The nanobody studied here covers a largely helical surface on a bacterial HigA family antitoxin, where hydrophobic side chains lie beside a strip of acidic ones. All structures and binding effects described are predicted by computation, and none has been measured in a laboratory.

Target sequence: MKKLMNVHPGEILSDVIEELGISTYRLAKETHIPASNLYDIIAGKRGITADISVRLGRFFEQSDQFWLNIQNSYEFRK

Starting nanobody: QVQLVESGGGPVEAGGSLRLSCAASGRTSGIVLFAWFRQAPGKEREFLSVLTWRSGRTSIADSVKGRFTMSRDPAKITVYLQMNGLKPEDTAVYYCAALSGIRDAGGEFLRAYDDWGQGTQVTVSS

This is the structural model for those sequences.
Amino acid sequence: MKKLMNVHPGEILSDVIEELGISTYRLAKETHIPASNLYDIIAGKRGITADISVRLGRFFEQSDQFWLNIQNSYEFRK
Amino acid sequence: QVQLVESGGGPVEAGGSLRLSCAASGRTSGIVLFAWFRQAPGKEREFLSVLTWRSGRTSIADSVKGRFTMSRDPAKITVYLQMNGLKPEDTAVYYCAALSGIRDAGGEFLRAYDDWGQGTQVTVSS
Repeated sequence: MKKLMNVHPGEILSDVIEELGISTYRLAKETHIPASNLYDIIAGKRGITADISVRLGRFFEQSDQFWLNIQNSYEFRK
Repeated sequence: QVQLVESGGGPVEAGGSLRLSCAASGRTSGIVLFAWFRQAPGKEREFLSVLTWRSGRTSIADSVKGRFTMSRDPAKITVYLQMNGLKPEDTAVYYCAALSGIRDAGGEFLRAYDDWGQGTQVTVSS
């Protein structure tokens, strides 16, 4: 089994919120994304959907597709 | 805020390489990530790569994976985009962006914001 070249998008999101000093719970409240979905994304158990990407982009003042682009760049190597 | 200055663009022949730089100055202590984008005339802005600042983790868009890599120099608060195997379709203005956070007087996160560089032109001749 080959290792993936890109990290899971949840690792990028986790770095961002840690550096910003906001909790996953606060992010969920501010974005209206269910907290369980965000925890699963950060844990690598769930991918970022288009709807979640729009909500994150609006909170971070980024494009609607920014996080979806990171998700799509995540490679499956089998 | 943060000022971003891209450099390293220019004309290059197909198959060639360029290394773009993006130097940050100003209120840089709040930067949490950098990203590279490009935009050709008449086209939508295209995401290329992201780097989280403290950890150095990166993701590269599928369209340029294997040819482009992103890196950083923490001492200079600078990120790079190494572009190899350039093709005429890589011709675009390349932009650097940084995401930053602002804290309130109590030290709590207040909001995020981004800053953009002016862009650097890359022109790949066939």

Residues are numbered sequentially along each chain, not by an antibody scheme. Every replacement is made in the nanobody, and each mutant is compared with the parent sequence, the best design up to that point.

## Mutant 1

Leu99Asp + Arg103Leu + Asp114Asn alters CDR3. Leu99 rests on the target's Phe60 and Gln62, Arg103 hydrogen-bonds to its Leu20 backbone, and Asp114 grazes its Glu61. Predicted affinity falls sharply, and no reliable pose emerges. Placing a charge against a phenyl ring may be costly, although any of the three replacements could be responsible.

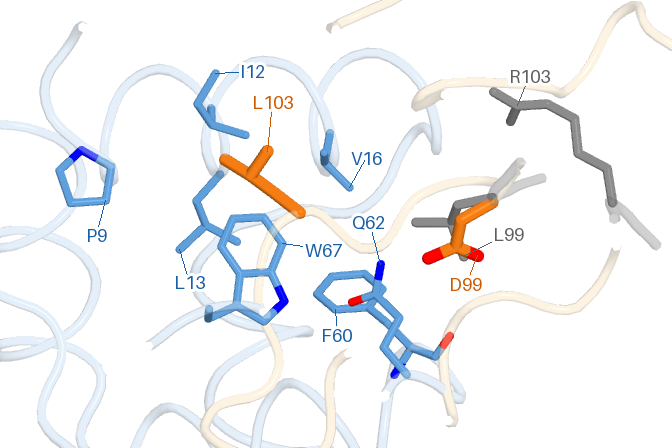
Arg103Leu and Leu99Asp laid onto the parent's pose near target Val16, Phe60 and Gln62, with old side chains gray, new ones orange and target residues blue. Throughout, dashed lines are the polar contacts of just the one model drawn; only those that persist from model to model count as bonds in the text.

## Mutant 2

In Leu33Met + Arg54Ile, the CDR1 leucine contacts target Phe66 and the CDR2 arginine forms a salt bridge with target Glu19. Predicted affinity is essentially unchanged, so the parent stays. Met33 additionally reaches target Val16, while Ile54 trades the salt bridge for a backbone hydrogen bond to Glu19. The effects may be small or may cancel.

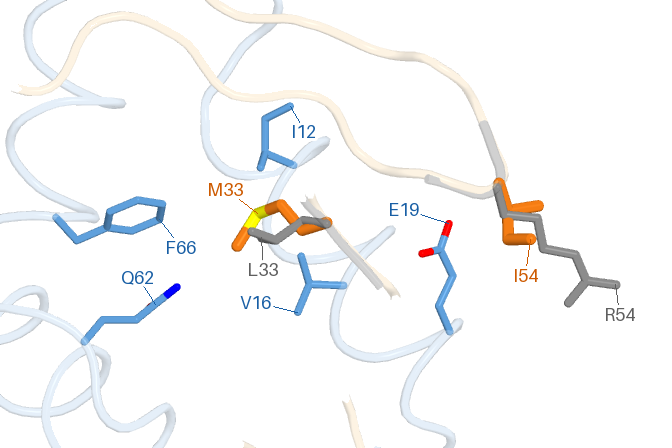
Leu33Met and Arg54Ile with target Val16, Glu19 and Phe66.

## Mutant 3

Gly101Trp puts the largest side chain on a CDR3 residue that only brushes target Leu20. The mutant scores far below the parent in predicted affinity and has no dependable pose. The indole may not fit, or the loop may need glycine's backbone freedom.

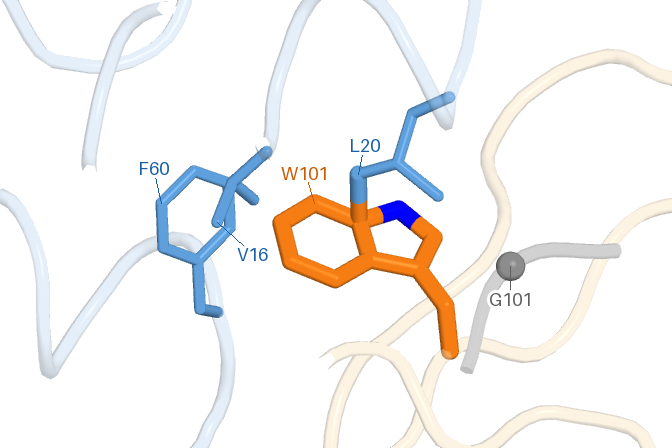
Gly101Trp with target Val16, Leu20 and Phe60.

## Mutant 4

Thr58Ile + Ser59Asn + Gly101Thr spans two loops. Thr58 skims the target's Asn6 and Val7, Ser59 lies against that Asn6, and Gly101 sits near its Leu20. Predicted affinity is lower. Asn59 adds hydrogen bonds to target Ser73 and the Val7 backbone, but the nanobody's Phe109 loses its backbone bond to target Arg26. Thr101 may disturb CDR3 enough to outweigh the gains.

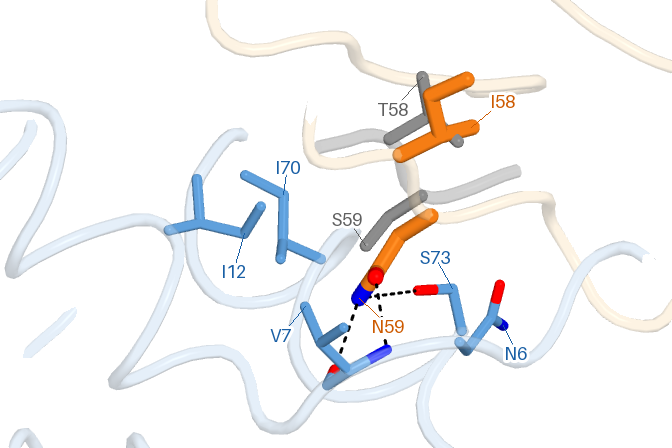
Ser59Asn and Thr58Ile with target Asn6, Val7 and Ser73.

## Mutant 5

Val32Leu adds one carbon to a CDR1 side chain lying against target Glu19 and Leu20. Predicted affinity falls steeply. Leu32 keeps only the Leu20 contact, and farther away the nanobody's Leu99 leaves target Phe60. The longer branch probably fits this spot poorly and nudges the surrounding interface.

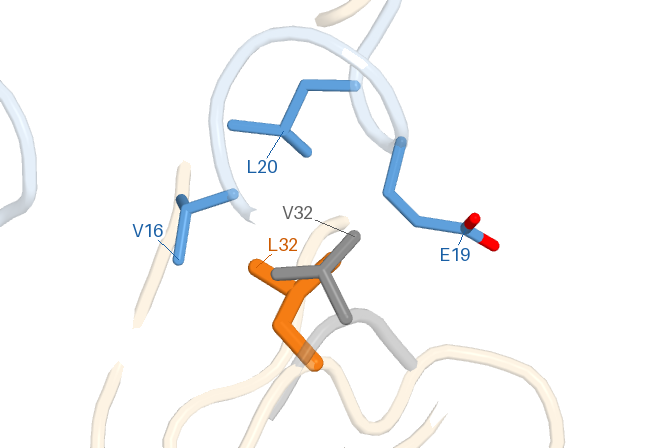
Val32Leu with target Val16, Glu19 and Leu20.

## Mutant 6

Val50Ala + Ser55Glu + Arg57Lys reworks CDR2. Val50 touches target Phe66 and Ile70, Ser55 hydrogen-bonds to target Asp15, and Arg57 lies on target Val7 while pairing with Glu11 and Asp15. In predicted affinity, this mutant scores below the parent. Lys57 preserves both salt bridges, but Ala50 hardly reaches Ile70, and Glu55 meets Asp15 without the hydrogen bond. Lost packing and charge repulsion are both plausible costs.

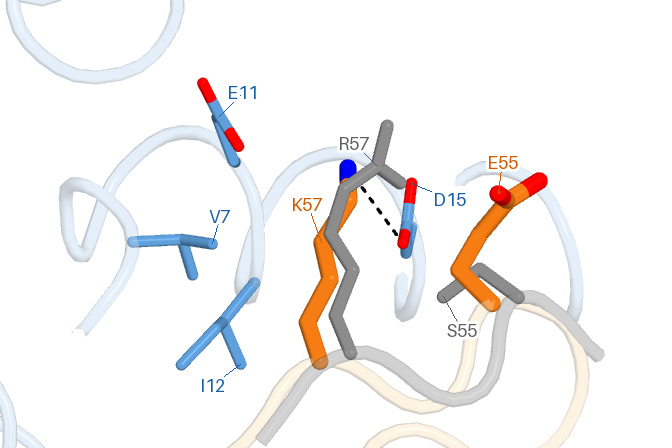
Arg57Lys and Ser55Glu with target Val7, Glu11 and Asp15.

## Mutant 7

Asp114Gly removes a CDR3 carboxylate that makes only glancing contact with target Glu61. Predicted affinity holds steady, and the parent is retained. Gly114 remains at the fringe, near target Glu61 and Gln62, suggesting that the aspartate contributes little overall.

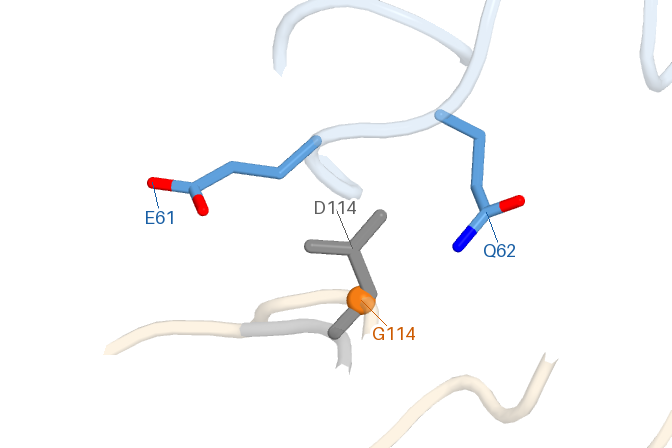
Asp114Gly with target Glu61 and Gln62.

## Mutant 8

Arg103Tyr replaces the CDR3 arginine that hydrogen-bonds to the backbone of target Leu20. Predicted affinity rises, and this mutant becomes the parent sequence. Tyr103 keeps the bond and also packs against Leu20, so it likely gains by serving both polar and hydrophobic roles. Elsewhere, the nanobody's Glu108 gains a salt bridge with target Arg26, and its Arg54 swaps the salt bridge to target Glu19 for a backbone hydrogen bond.

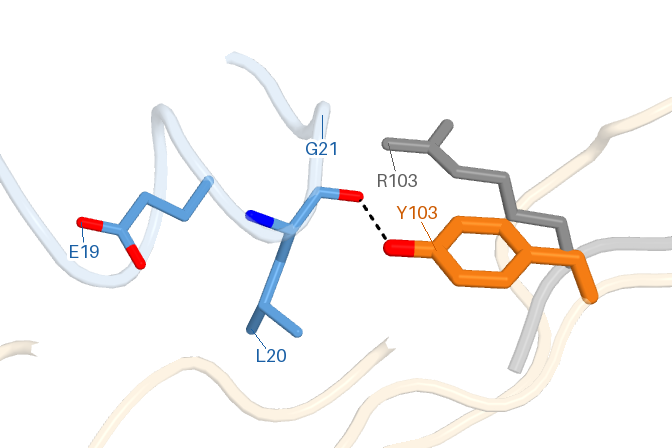
Arg103Tyr with target Glu19, Leu20 and Gly21.

## Mutant 9

Ser55Met + Gly101Met + Phe109Tyr affects the serine bonded to target Asp15, the glycine near target Leu20, and a phenylalanine nestled among target Leu20, Ile22, Arg26 and Phe59. Predicted affinity is much lower, with no trustworthy pose. A lost hydrogen bond, a crowded loop or a hydroxyl in hydrophobic surroundings could each be the cause.

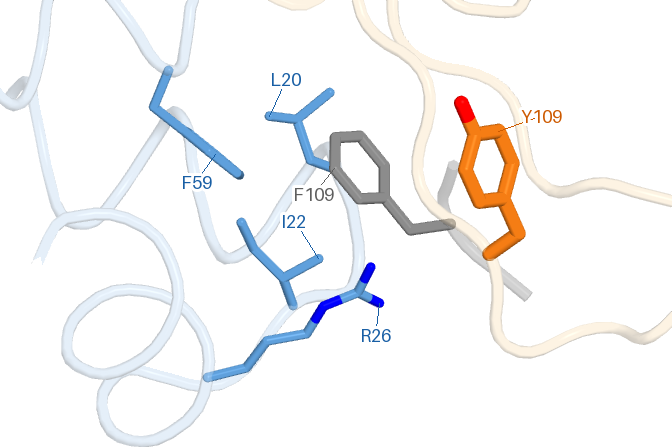
Phe109Tyr laid onto the parent's pose with target Leu20, Ile22, Arg26 and Phe59.

## Mutant 10

Val32Ala + Leu33Met changes CDR1, where Val32 meets target Glu19 and Leu20, and Leu33 meets target Phe66. Predicted affinity is higher, so both replacements carry forward. Ala32 retains the valine's contacts, and Met33 spans target Val16 and Phe66. A smaller residue may let its flexible neighbor settle better, though neither replacement is tested alone.

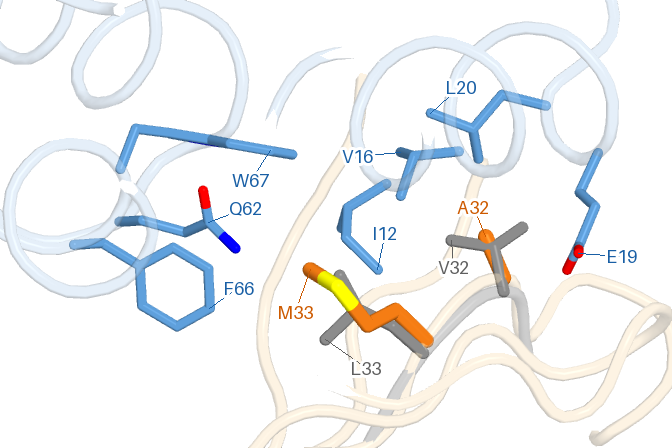
Leu33Met and Val32Ala with target Val16, Glu19, Leu20 and Phe66.

## Mutant 11

Val50Phe enlarges the CDR2 residue resting on target Phe66 and Ile70. A large fall in predicted affinity follows. The pose shifts, Phe50 contacts target Ile12 instead, and the nanobody's Thr52 and Ser55 both lose their hydrogen bonds to target Asp15. The ring seems too bulky for the space valine fills.

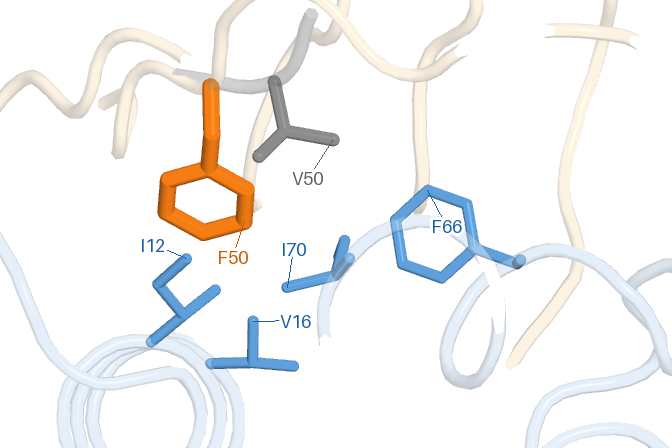
Val50Phe with target Ile12, Phe66 and Ile70.

## Mutant 12

Ser55Asp + Thr58Ile + Leu99Tyr replaces a hydrogen-bond partner of target Asp15, a threonine grazing target Val7 and Ile12, and a leucine on target Phe60. The mutant's predicted affinity is far below the parent's. Asp55 brings negative charge close to Asp15, Ile58 stays peripheral, and Tyr99 leaves Phe60 for target Gln62 and Phe66. Repulsion and displaced packing may both contribute.

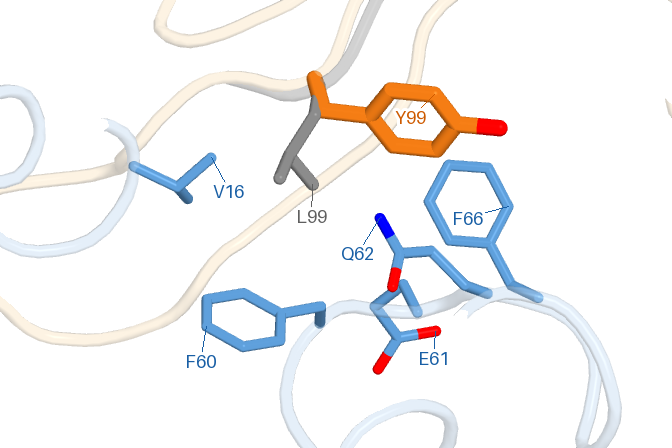
Leu99Tyr with target Phe60, Gln62 and Phe66.

## Mutant 13

In Val50Asn + Tyr103Arg + Ala112Phe, the outgoing residues touch the target at Phe66 and Ile70, at Leu20, and at Phe60, respectively. Predicted affinity falls a long way. Phe112 adds target Leu20, Ile22 and Phe59, but Asn50 leaves its hydrophobic partners, Arg103 gives up the tyrosine's packing, and the nanobody's Thr52 loses its bond to target Asp15. The extra aromatic contacts apparently cannot compensate.

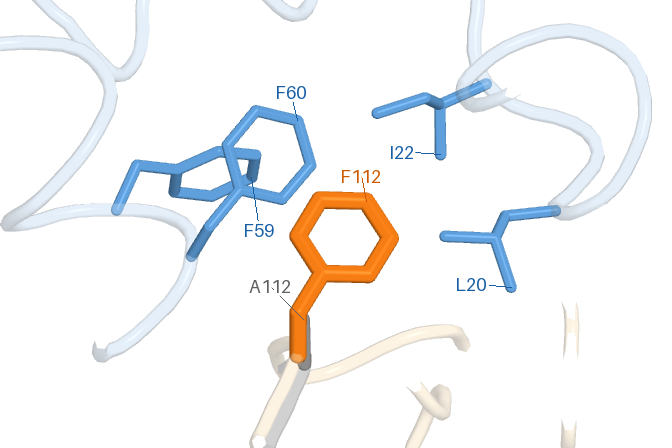
Ala112Phe with target Leu20, Ile22, Phe59 and Phe60.

## Mutant 14

Ala112Pro + Tyr113Gln + Asp114Gln rewrites the end of CDR3. Ala112 lies on target Phe60, Tyr113 brushes Phe60 and Glu61, and Asp114 brushes Glu61 and Gln62. Predicted affinity rises, making this the new parent sequence. Pro112 contacts both target Phe59 and Phe60, Gln114 settles against Glu61, and Gln113 stays marginal. Proline's ring suits aromatic partners and may stiffen the loop, but the gain belongs to the trio.

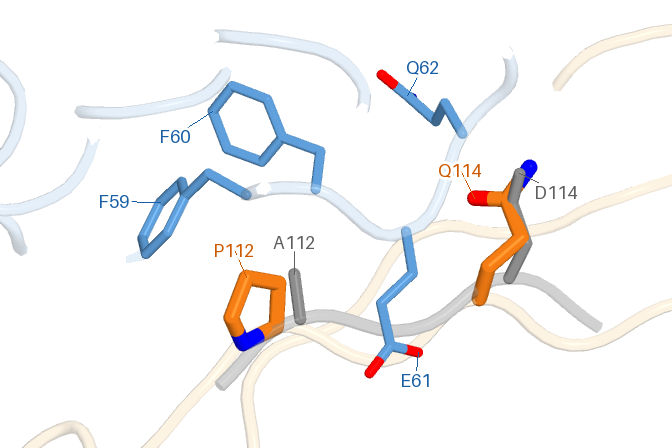
Ala112Pro and Asp114Gln with target Phe59, Phe60 and Glu61.

## Mutant 15

Ala32Tyr + Leu99Ile + Leu110Asp involves an alanine against target Val16, Glu19 and Leu20, the leucine on target Phe60, and a leucine skimming target Arg26. Predicted affinity is lower than the parent's. Tyr32 adds no partners, Ile99 loses Phe60, and Asp110 makes no lasting contact. The nanobody's Met33 also leaves Val16, perhaps crowded by the tyrosine.

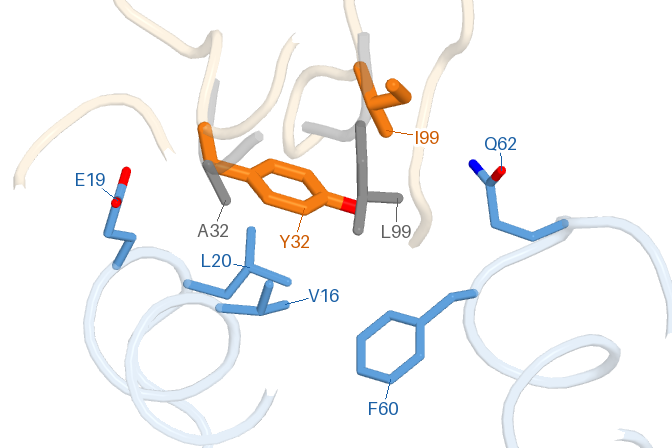
Ala32Tyr and Leu99Ile with target Val16, Glu19, Leu20 and Phe60.

## Mutant 16

Gln114Phe exchanges the glutamine lying against target Glu61 for an aromatic residue. Predicted affinity stays about level, and glutamine is kept. Phe114 packs against target Glu61, Gln62 and Phe66 and forms a backbone hydrogen bond to Glu61. The contacts do not explain the lack of gain.

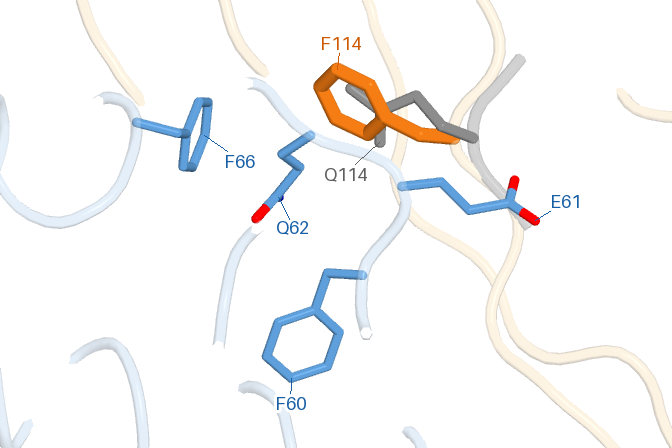
Gln114Phe with target Glu61, Gln62 and Phe66.

## Mutant 17

Ser59Ile changes a CDR2 serine that now only grazes target Asn6, Ile70 and Ser73. The mutant is on a par with the parent in predicted affinity and is not adopted. Ile59 packs against target Val7 and Ile12, a chemically suitable match that seems to add little here.

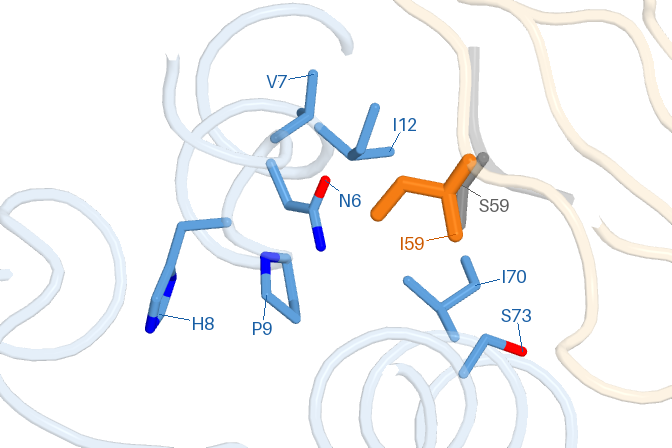
Ser59Ile with target Asn6, Val7, Ile12 and Ser73.

## Mutant 18

Ala32Phe + Thr52Phe replaces the alanine beside target Val16, Glu19 and Leu20, and a threonine that touches target Ile12 and hydrogen-bonds to Asp15. Predicted affinity is far lower. Phe32 keeps the same partners, while Phe52 lies on Asp15 and Val16 without the bond. The nanobody's Met33, Ala35 and Phe47 all lose target Phe66, suggesting that the added bulk pries the surfaces apart.

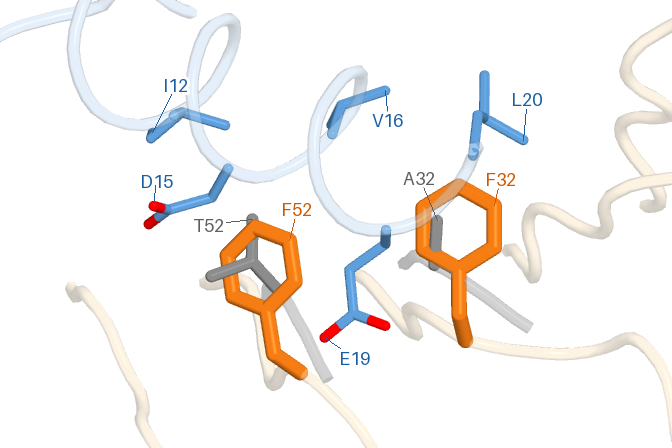
Thr52Phe and Ala32Phe with target Ile12, Asp15, Val16 and Leu20.

## What the target asks of a binder

The best design is mutant 14, carrying Val32Ala + Leu33Met + Arg103Tyr + Ala112Pro + Tyr113Gln + Asp114Gln. Its predicted affinity is far higher than the starting nanobody's, and its interface is modelled with confidence.

Final nanobody: QVQLVESGGGPVEAGGSLRLSCAASGRTSGIAMFAWFRQAPGKEREFLSVLTWRSGRTSIADSVKGRFTMSRDPAKITVYLQMNGLKPEDTAVYYCAALSGIYDAGGEFLRPQQDWGQGTQVTVSS

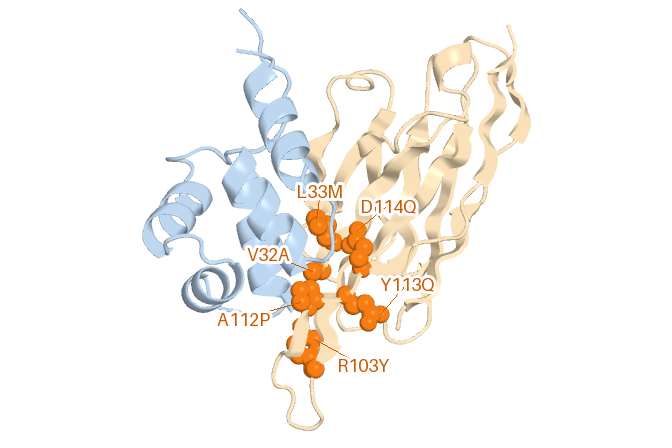
The final complex, with the target pale blue, the nanobody pale orange and side chains that differ from the start as orange spheres.

The predictions favor closely fitted hydrophobic coverage of two target patches. The nanobody's Met33, Ala35, Phe37, Phe47 and a compact Val50 gather around target Phe66. Its Leu99, Phe109 and Pro112 cover target Phe59 and Phe60, while Tyr103 both packs against and hydrogen-bonds to target Leu20.

At the target's acidic Glu11 and Asp15, the favored designs keep small hydroxyl residues at nanobody positions 52 and 55 and a positive charge at 57. Nanobody positions 59 and 114 appear more tolerant, and extra contacts there bring no clear predicted gain on their own.

The predictions argue against bulk at nanobody positions 32, 50 and 101, where alanine, valine and glycine fare best. With less certainty, since these replacements come in groups, they also disfavor negative charge beside target Asp15 and giving up the nanobody's Leu99 contact with target Phe60.